Target, a bacterial peptidase A2 domain-containing protein: MIFQYTRSPAFPKLRGGLPLIEITLCHQDRKRNVSALVDSGAAMSVLPYDIGVELGFAWNEQTVPVSVGGVLKNTPAYGVLVYGELASFPSVELVFAWVRQPSKDVRTILGQMNFFQHYKITFEGYDEIFEIVPRGTLHRHQ

Starting design, a 78-residue minibinder: MSSRQLPAIRQMIILSEKSKGKIRSKVEYDGNIITVYVRYKGREEEFSKDYDPSDEEDISDTLDELAKEVLKKFGLIN

Backbone model:
Amino acid sequence: MIFQYTRSPAFPKLRGGLPLIEITLCHQDRKRNVSALVDSGAAMSVLPYDIGVELGFAWNEQTVPVSVGGVLKNTPAYGVLVYGELASFPSVELVFAWVRQPSKDVRTILGQMNFFQHYKITFEGYDEIFEIVPRGTLHRHQ
Amino acid sequence: MSSRQLPAIRQMIILSEKSKGKIRSKVEYDGNIITVYVRYKGREEEFSKDYDPSDEEDISDTLDELAKEVLKKFGLIN
Repeated sequence: MIFQYTRSPAFPKLRGGLPLIEITLCHQDRKRNVSALVDSGAAMSVLPYDIGVELGFAWNEQTVPVSVGGVLKNTPAYGVLVYGELASFPSVELVFAWVRQPSKDVRTILGQMNFFQHYKITFEGYDEIFEIVPRGTLHRHQ
Repeated sequence: MSSRQLPAIRQMIILSEKSKGKIRSKVEYDGNIITVYVRYKGREEEFSKDYDPSDEEDISDTLDELAKEVLKKFGLIN
């Protein structure tokens, strides 16, 4: 599926905008549609604190601390499992670093481990588009 | 830290600056392989490298090495 880059006030000098997608995040019986940055430079996907709460995670019950790079390197984080629903593709299980910062201060990020492991992703920045295709589509029956 | 965020966009900017806007490229991530497809003055070339997707420094370094290969192939750097 082809996606258009989205203009962002946080990156006003970036002519074509950012590779943002809308993805529905699901945990148990809860769902939240979020705008997420497709960031090939991030090793871990990042889930803002309040979004994890809305999906039903409890911070004090988490047992898997994880590390996040970059500007979040000193932010407490826990590994959580969340299902992602993107376009008409089959749902995939995603690993997020659930961080102790709210969505007003940190963006949902889809990183290499493991969003890019589920999808082949091609960035065509000059045309201000990017493509996302499920990996192994030749073996899918849905 | 900007060198690690959005490295495909960073690579596009570098290639554009060194070629005076004449390189067109796309960057594909498929498993643990990065492929850069380039077009410059009617020539089409393809460059690939394996990378460690769990290592943000390796992700960035891999794209930098691919950019150097492109620029060397087209005689835009030594």

The site comprised a target strand (K120 to E124), the loop following it (G125, Y126), and a neighbouring surface formed by D39 to A43, Q112, M113 and F116. The binder paired its first strand with the target strand and reached the rest through its two helices and nearby loops. All structures and effects were computed, and none was measured by experiment. Residues below belong to the binder unless assigned to the target, and each mutant was built on and compared with the incumbent, the best design up to that point.

The K26→Q mutant's predicted affinity fell below that of the starting design. K26, in the first strand, had packed against target E124, whereas glutamine kept no stable contact and the binder docked differently. Lysine's reach or positive charge may have suited this acidic neighbour.

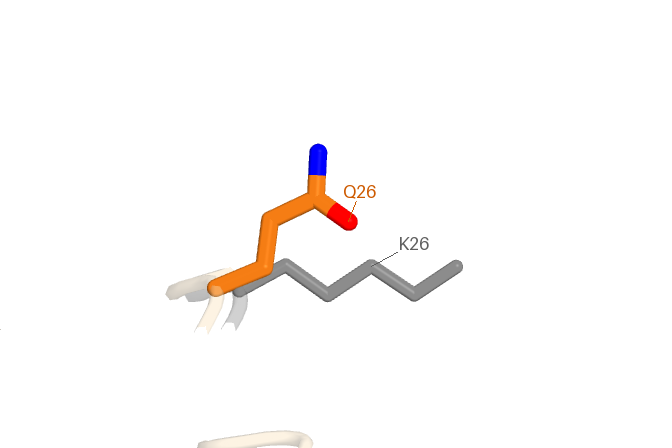
K26→Q, with the old binder superposed on the new pose and no target residue near enough to draw; close-ups show old side chains in gray, new ones in orange and target residues in blue. Only one of the repeated predictions is pictured each time, with dashes for its possible hydrogen bonds; the text counts only contacts that most of the models share.

For V27→W + E28→D + E56→D, the computed consequence was weaker binding. V27 had formed a backbone hydrogen bond with target F123, E28 had packed on target K120 and T122, and E56 had engaged target A42 and A43. None of these contacts survived in the altered pose, and the loss could not be assigned to one substitution.

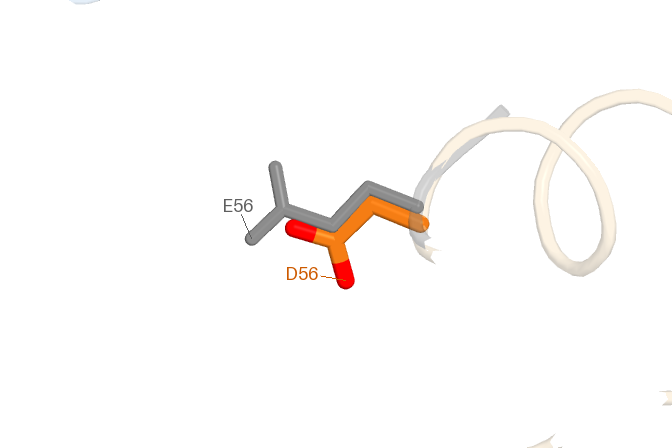
E56→D, with the old binder superposed on the new pose and no target residue within drawing range.

Given L6→S + E28→N + I59→L, the binder was expected to bind less well. Serine gave up the packing of L6 on target P19 and L37 and its backbone hydrogen bond to target D39, while L59 only grazed target Q112. N28 hydrogen-bonded to target T122 and D30 gained a salt bridge with target K120, but these polar gains apparently did not offset the lost packing.

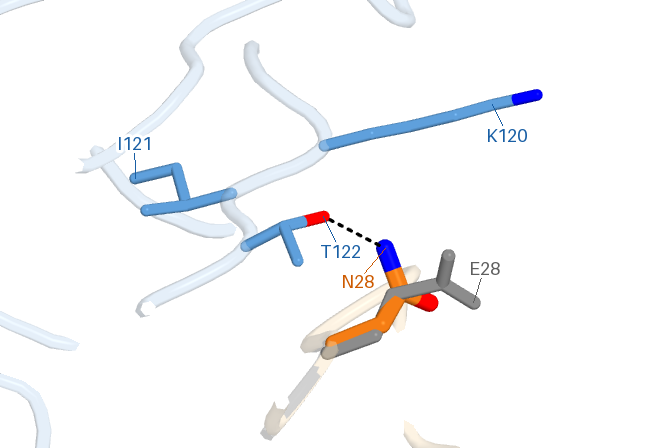
E28→N beside target K120, I121 and T122.

Introduced into the incumbent, Y29→F left predicted binding about the same. The ring still packed on target S40, F116 and F123, and the backbone still paired with target I121. The hydrogen bond to target S40 disappeared and helix 1 contacts shifted, suggesting that the ring mattered more than its hydroxyl. Tyrosine was retained.

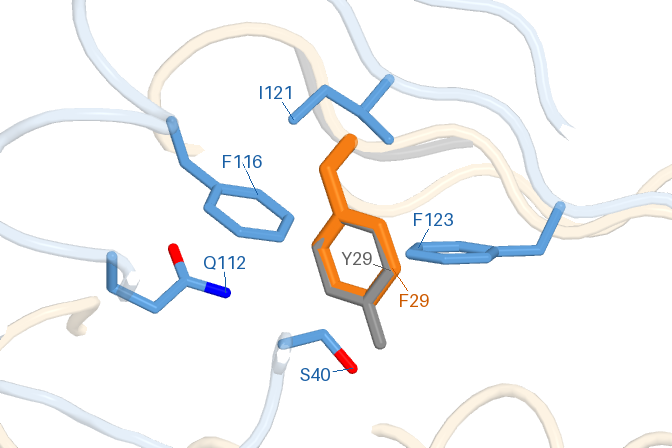
Y29→F among target S40, Q112, F116, I121 and F123.

The E56→H mutant looked like a large step backward in the model. From helix 2, glutamate had packed on target A42 and A43 and hydrogen-bonded to the A43 backbone; histidine merely brushed target G41 and A43. A flexible carboxylate is a good partner for exposed backbone amides, a role the ring probably could not fill.

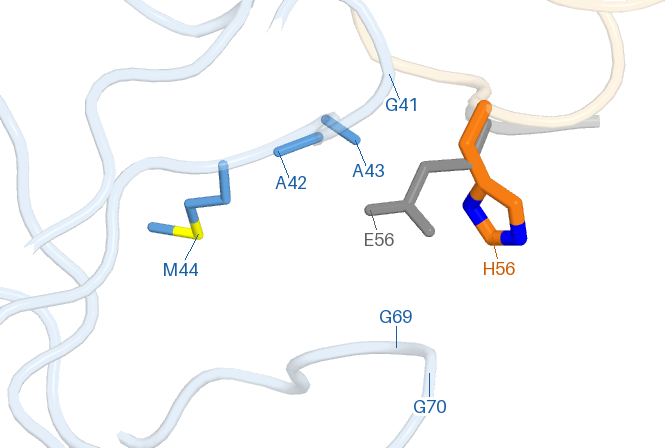
E56→H beside the target's G41 to M44 loop, G69 and G70.

The predicted affinity of L6→P + G31→S + E56→G dropped far below the incumbent's, and no reliable complex was obtained. Proline cannot donate a backbone hydrogen bond at position 6, and glycine removed the side chain that had engaged target A43. Either could have contributed, as could the change at loop residue G31.

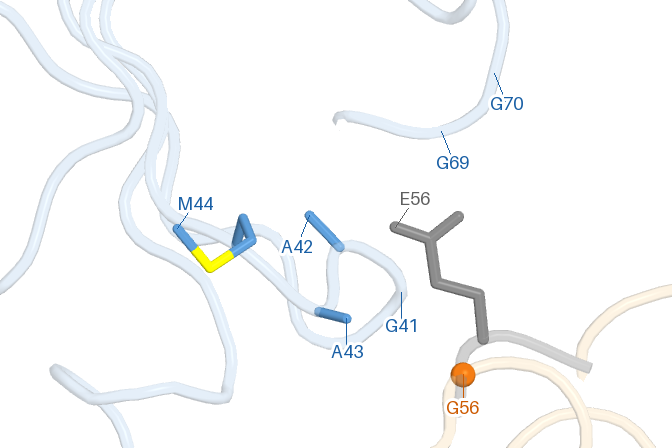
E56→G, superposed on the earlier pose, with target G41 to M44, G69 and G70.

With I59→D, computed binding worsened greatly, and the binder could not be placed with confidence. I59, in helix 2, had packed against target Q112. Aspartate offers little nonpolar surface and is costly to shield from water, which may explain the loss.

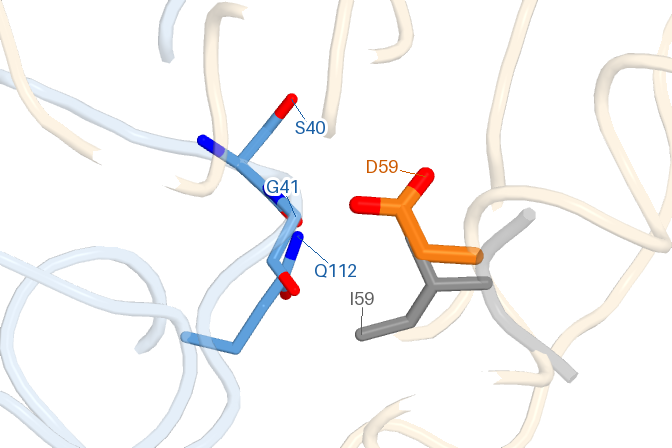
I59→D, superposed on the earlier pose, with target S40, G41 and Q112.

Given Q5→E + M12→Q + L15→F, the binder was predicted to bind better, and this mutant became the incumbent. The contacts did not explain the gain. E5 brought a like charge near target D39, where glutamine had packed. In helix 1, Q12 still packed on target Y126 but lost the backbone hydrogen bond to it and the contact with target G125, while F15, like leucine, hardly reached target Y126. No single substitution could be credited.

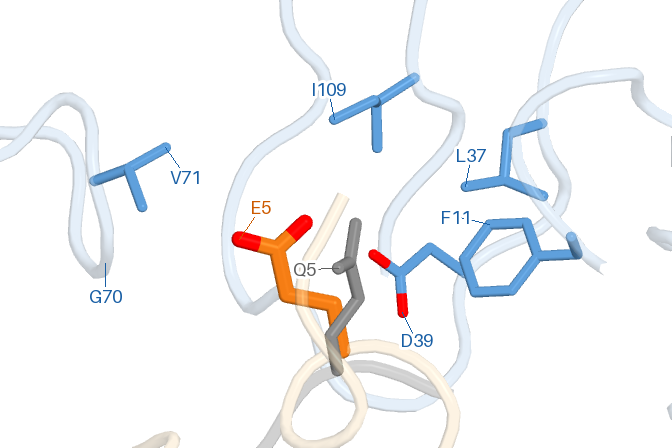
Q5→E near target F11, L37, D39, G70, V71 and I109.

Engineered into this new incumbent, V27→N + Y29→V + P53→T greatly weakened modelled binding and left no trustworthy pose. The substitutions altered both residues that paired with the target strand, removed the ring lying on target F116 and F123, and replaced a proline packed on target Q112 and M113. Their individual costs were not resolved.

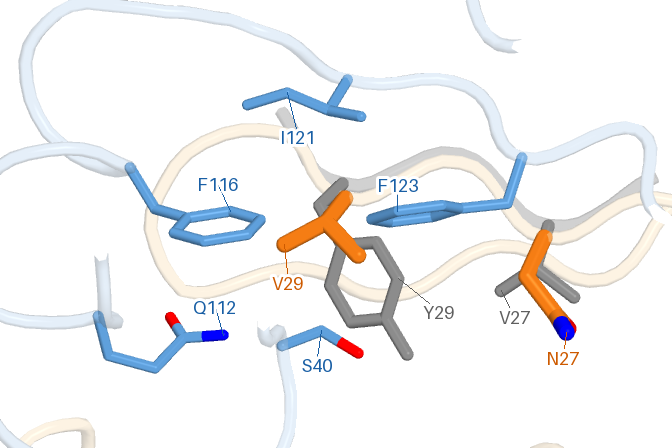
Y29→V and V27→N with target S40, Q112, F116, I121 and F123.

The M1→Y + G31→Q + I59→T mutant appeared much worse in the prediction. Residue 1 moved from target F11 to target V106, Q31 packed on target R135, and T59 made only glancing contact with target S40 and Q112. Weakened packing at position 59 would be consistent with I59→D, although it was not isolated here.

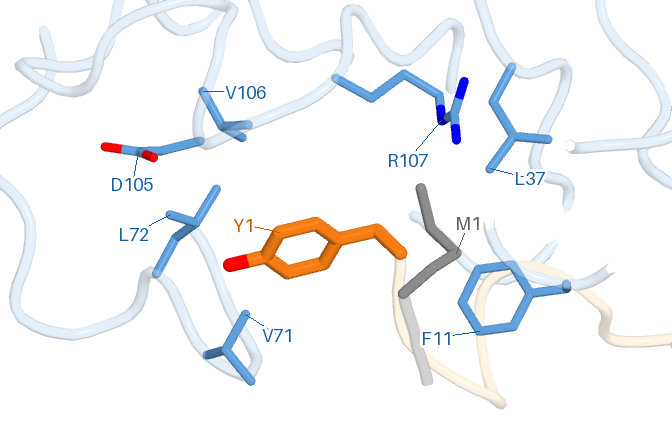
M1→Y near target F11, L37, V71, L72 and D105 to R107.

The computed affinity of M1→I + E5→A + I23→L stayed roughly level, and the incumbent was kept. Isoleucine preserved packing on target F11, alanine removed the like charge near target D39, and L23 lost a marginal contact with target Y126. Elsewhere, R24 gained a hydrogen bond to target Y126 while E28 left target T122.

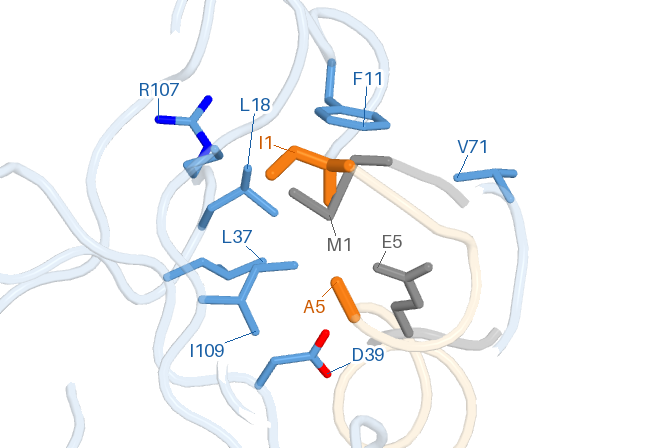
M1→I and E5→A near target F11, L18, L37 and D39.

For R4→F, predicted binding held, and the substitution was not adopted. Arginine, in the N-terminal loop, had only skimmed target G69 and G70, and phenylalanine found no lasting partner. M1 also lost its packing on target F11, with no evident net cost.

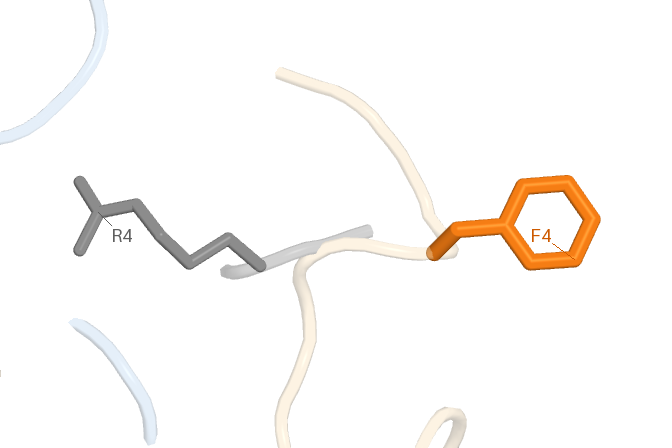
R4→F, with the old binder superposed on the new pose and no target residue near enough to draw.

Given G31→L, the binder was expected to bind more weakly. Glycine had lain at the fringe of target F116, Q117 and R135, and leucine packed on target R135, so lost contacts offered little explanation. The loop after the first strand may have needed glycine's backbone freedom, consistent with the poorer predictions for the combinations containing serine or glutamine there.

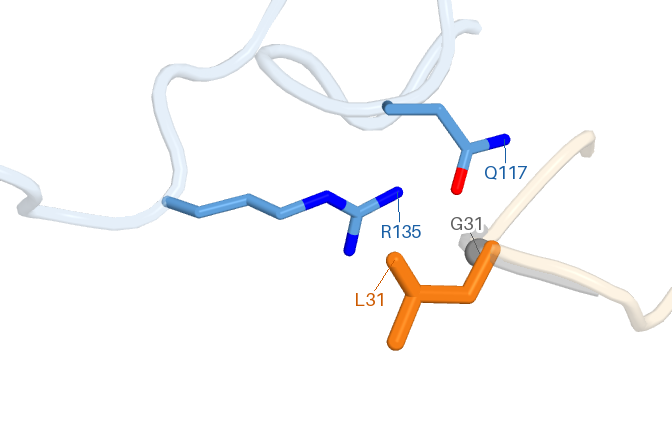
G31→L beside target Q117 and R135.

Placed in the incumbent, R24→T loosened predicted binding. Both side chains packed on target Y126, so the contacts did not show why. A short, branched threonine may have covered the aromatic ring less well than a long, flexible side chain.

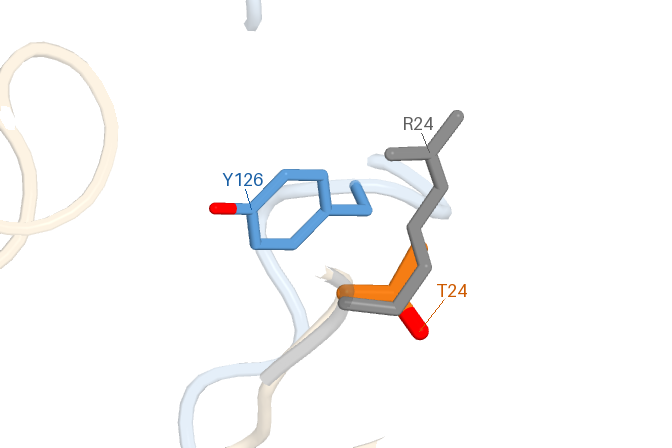
R24→T beside target Y126.

The E5→R + E28→Y + E56→H mutant looked substantially worse in the model. The pose changed, and none of the three new residues held a target contact, even though arginine was opposite in charge to target D39. E56→H had been very unfavorable alone and may have sufficed to cause the decline.

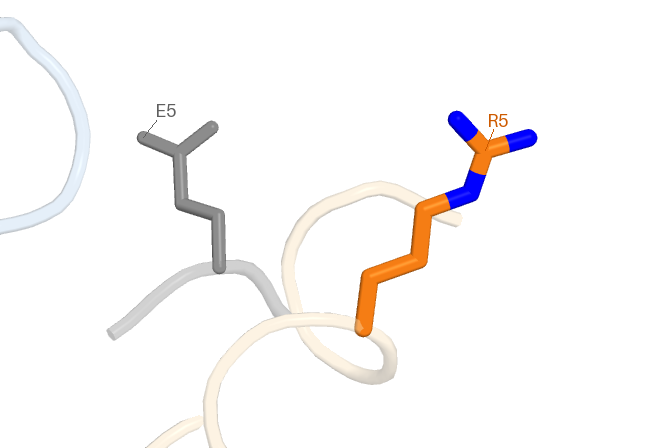
E5→R, with the old binder superposed on the new pose and no target residue within drawing range.

The L63→N mutant's predicted affinity rose above the incumbent's, and the substitution was carried forward. Neither residue at this helix 2 position made a stable target contact. Elsewhere, L6 gained packing on target P19, L37 and D39, while K26 lost a salt bridge with target E124 and E28 lost contact with target T122. The effect was presumably indirect, perhaps a small change in how the binder was seated.

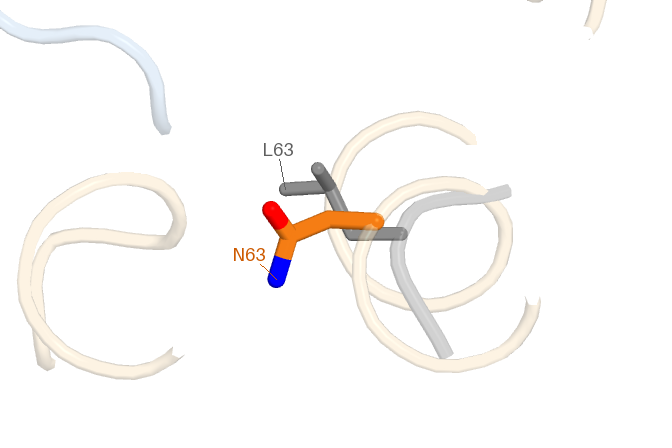
L63→N, with no target residue near enough to draw.

For K26→N + V27→F + D30→Y, computed binding worsened. N26 still packed on target T122 and E124, and F27 kept the backbone hydrogen bond to target F123 but not valine's packing on it. Y30 touched target K120, R135 and L138 but forfeited aspartate's salt bridge with target R135, and R24 lost its hydrogen bond to target Y126. Any of these losses may have outweighed the added aromatic contact.

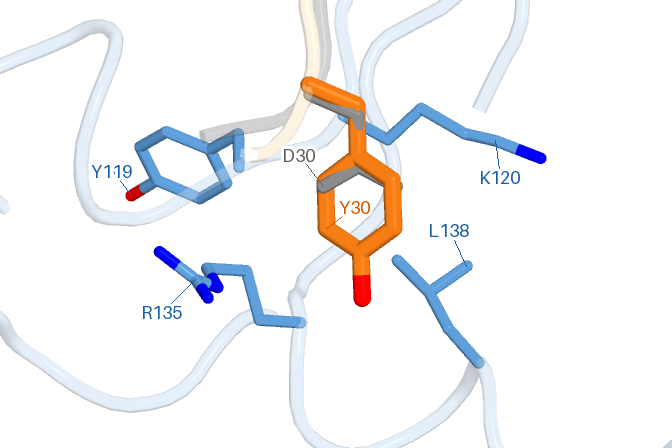
D30→Y among target Y119, K120, R135 and L138.

Given R24→Q, the binder was predicted to bind about as well as before, and arginine was retained. Glutamine kept the packing on target Y126 without the hydrogen bond, and L6 lost contact with target P19. Together with R24→T, this suggested that side-chain length or shape mattered more here than charge.

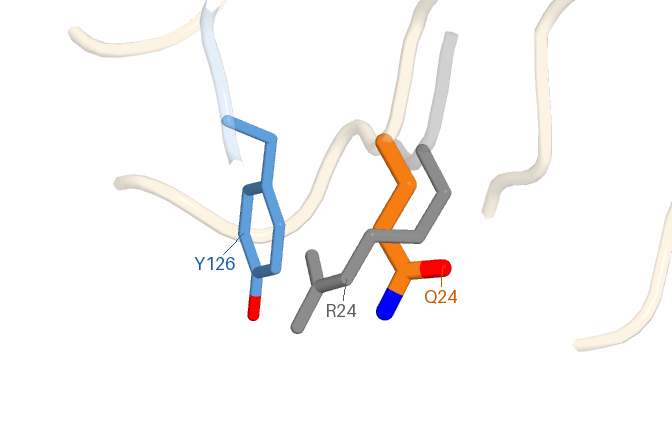
R24→Q beside target Y126.

The best design carried Q5→E + M12→Q + L15→F + L63→N. It had a confidently modelled interface and was predicted to bind far better than the starting design.

Final sequence: MSSRELPAIRQQIIFSEKSKGKIRSKVEYDGNIITVYVRYKGREEEFSKDYDPSDEEDISDTNDELAKEVLKKFGLIN

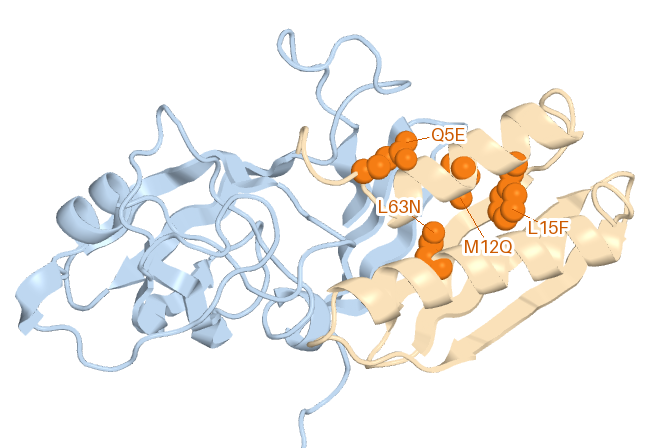
The whole final complex, with the target in pale blue, the binder in pale orange and side chains differing from the start as orange spheres.

Overall, the predictions favored a binder strand paired through V27 and Y29 with target F123 and I121, with an aromatic ring at position 29, either tyrosine or phenylalanine, against target F116 and F123. Along that strand they favored a long side chain at 24 on target Y126, lysine at 26 beside target E124 and glycine in the following loop at 31. From helix 2, they favored glutamate at 56 against the target A43 backbone and isoleucine at 59 on target Q112. Leucine at 6 on target P19 and L37 and aspartate at 30 opposite target R135 were also supported, though only by combined substitutions. Positions 4 and 5 appeared more permissive, and asparagine was preferred to leucine at 63, away from the interface. The clearest changes to avoid were histidine at 56 and aspartate at 59, followed by glutamine at 26, threonine at 24 and leucine at 31.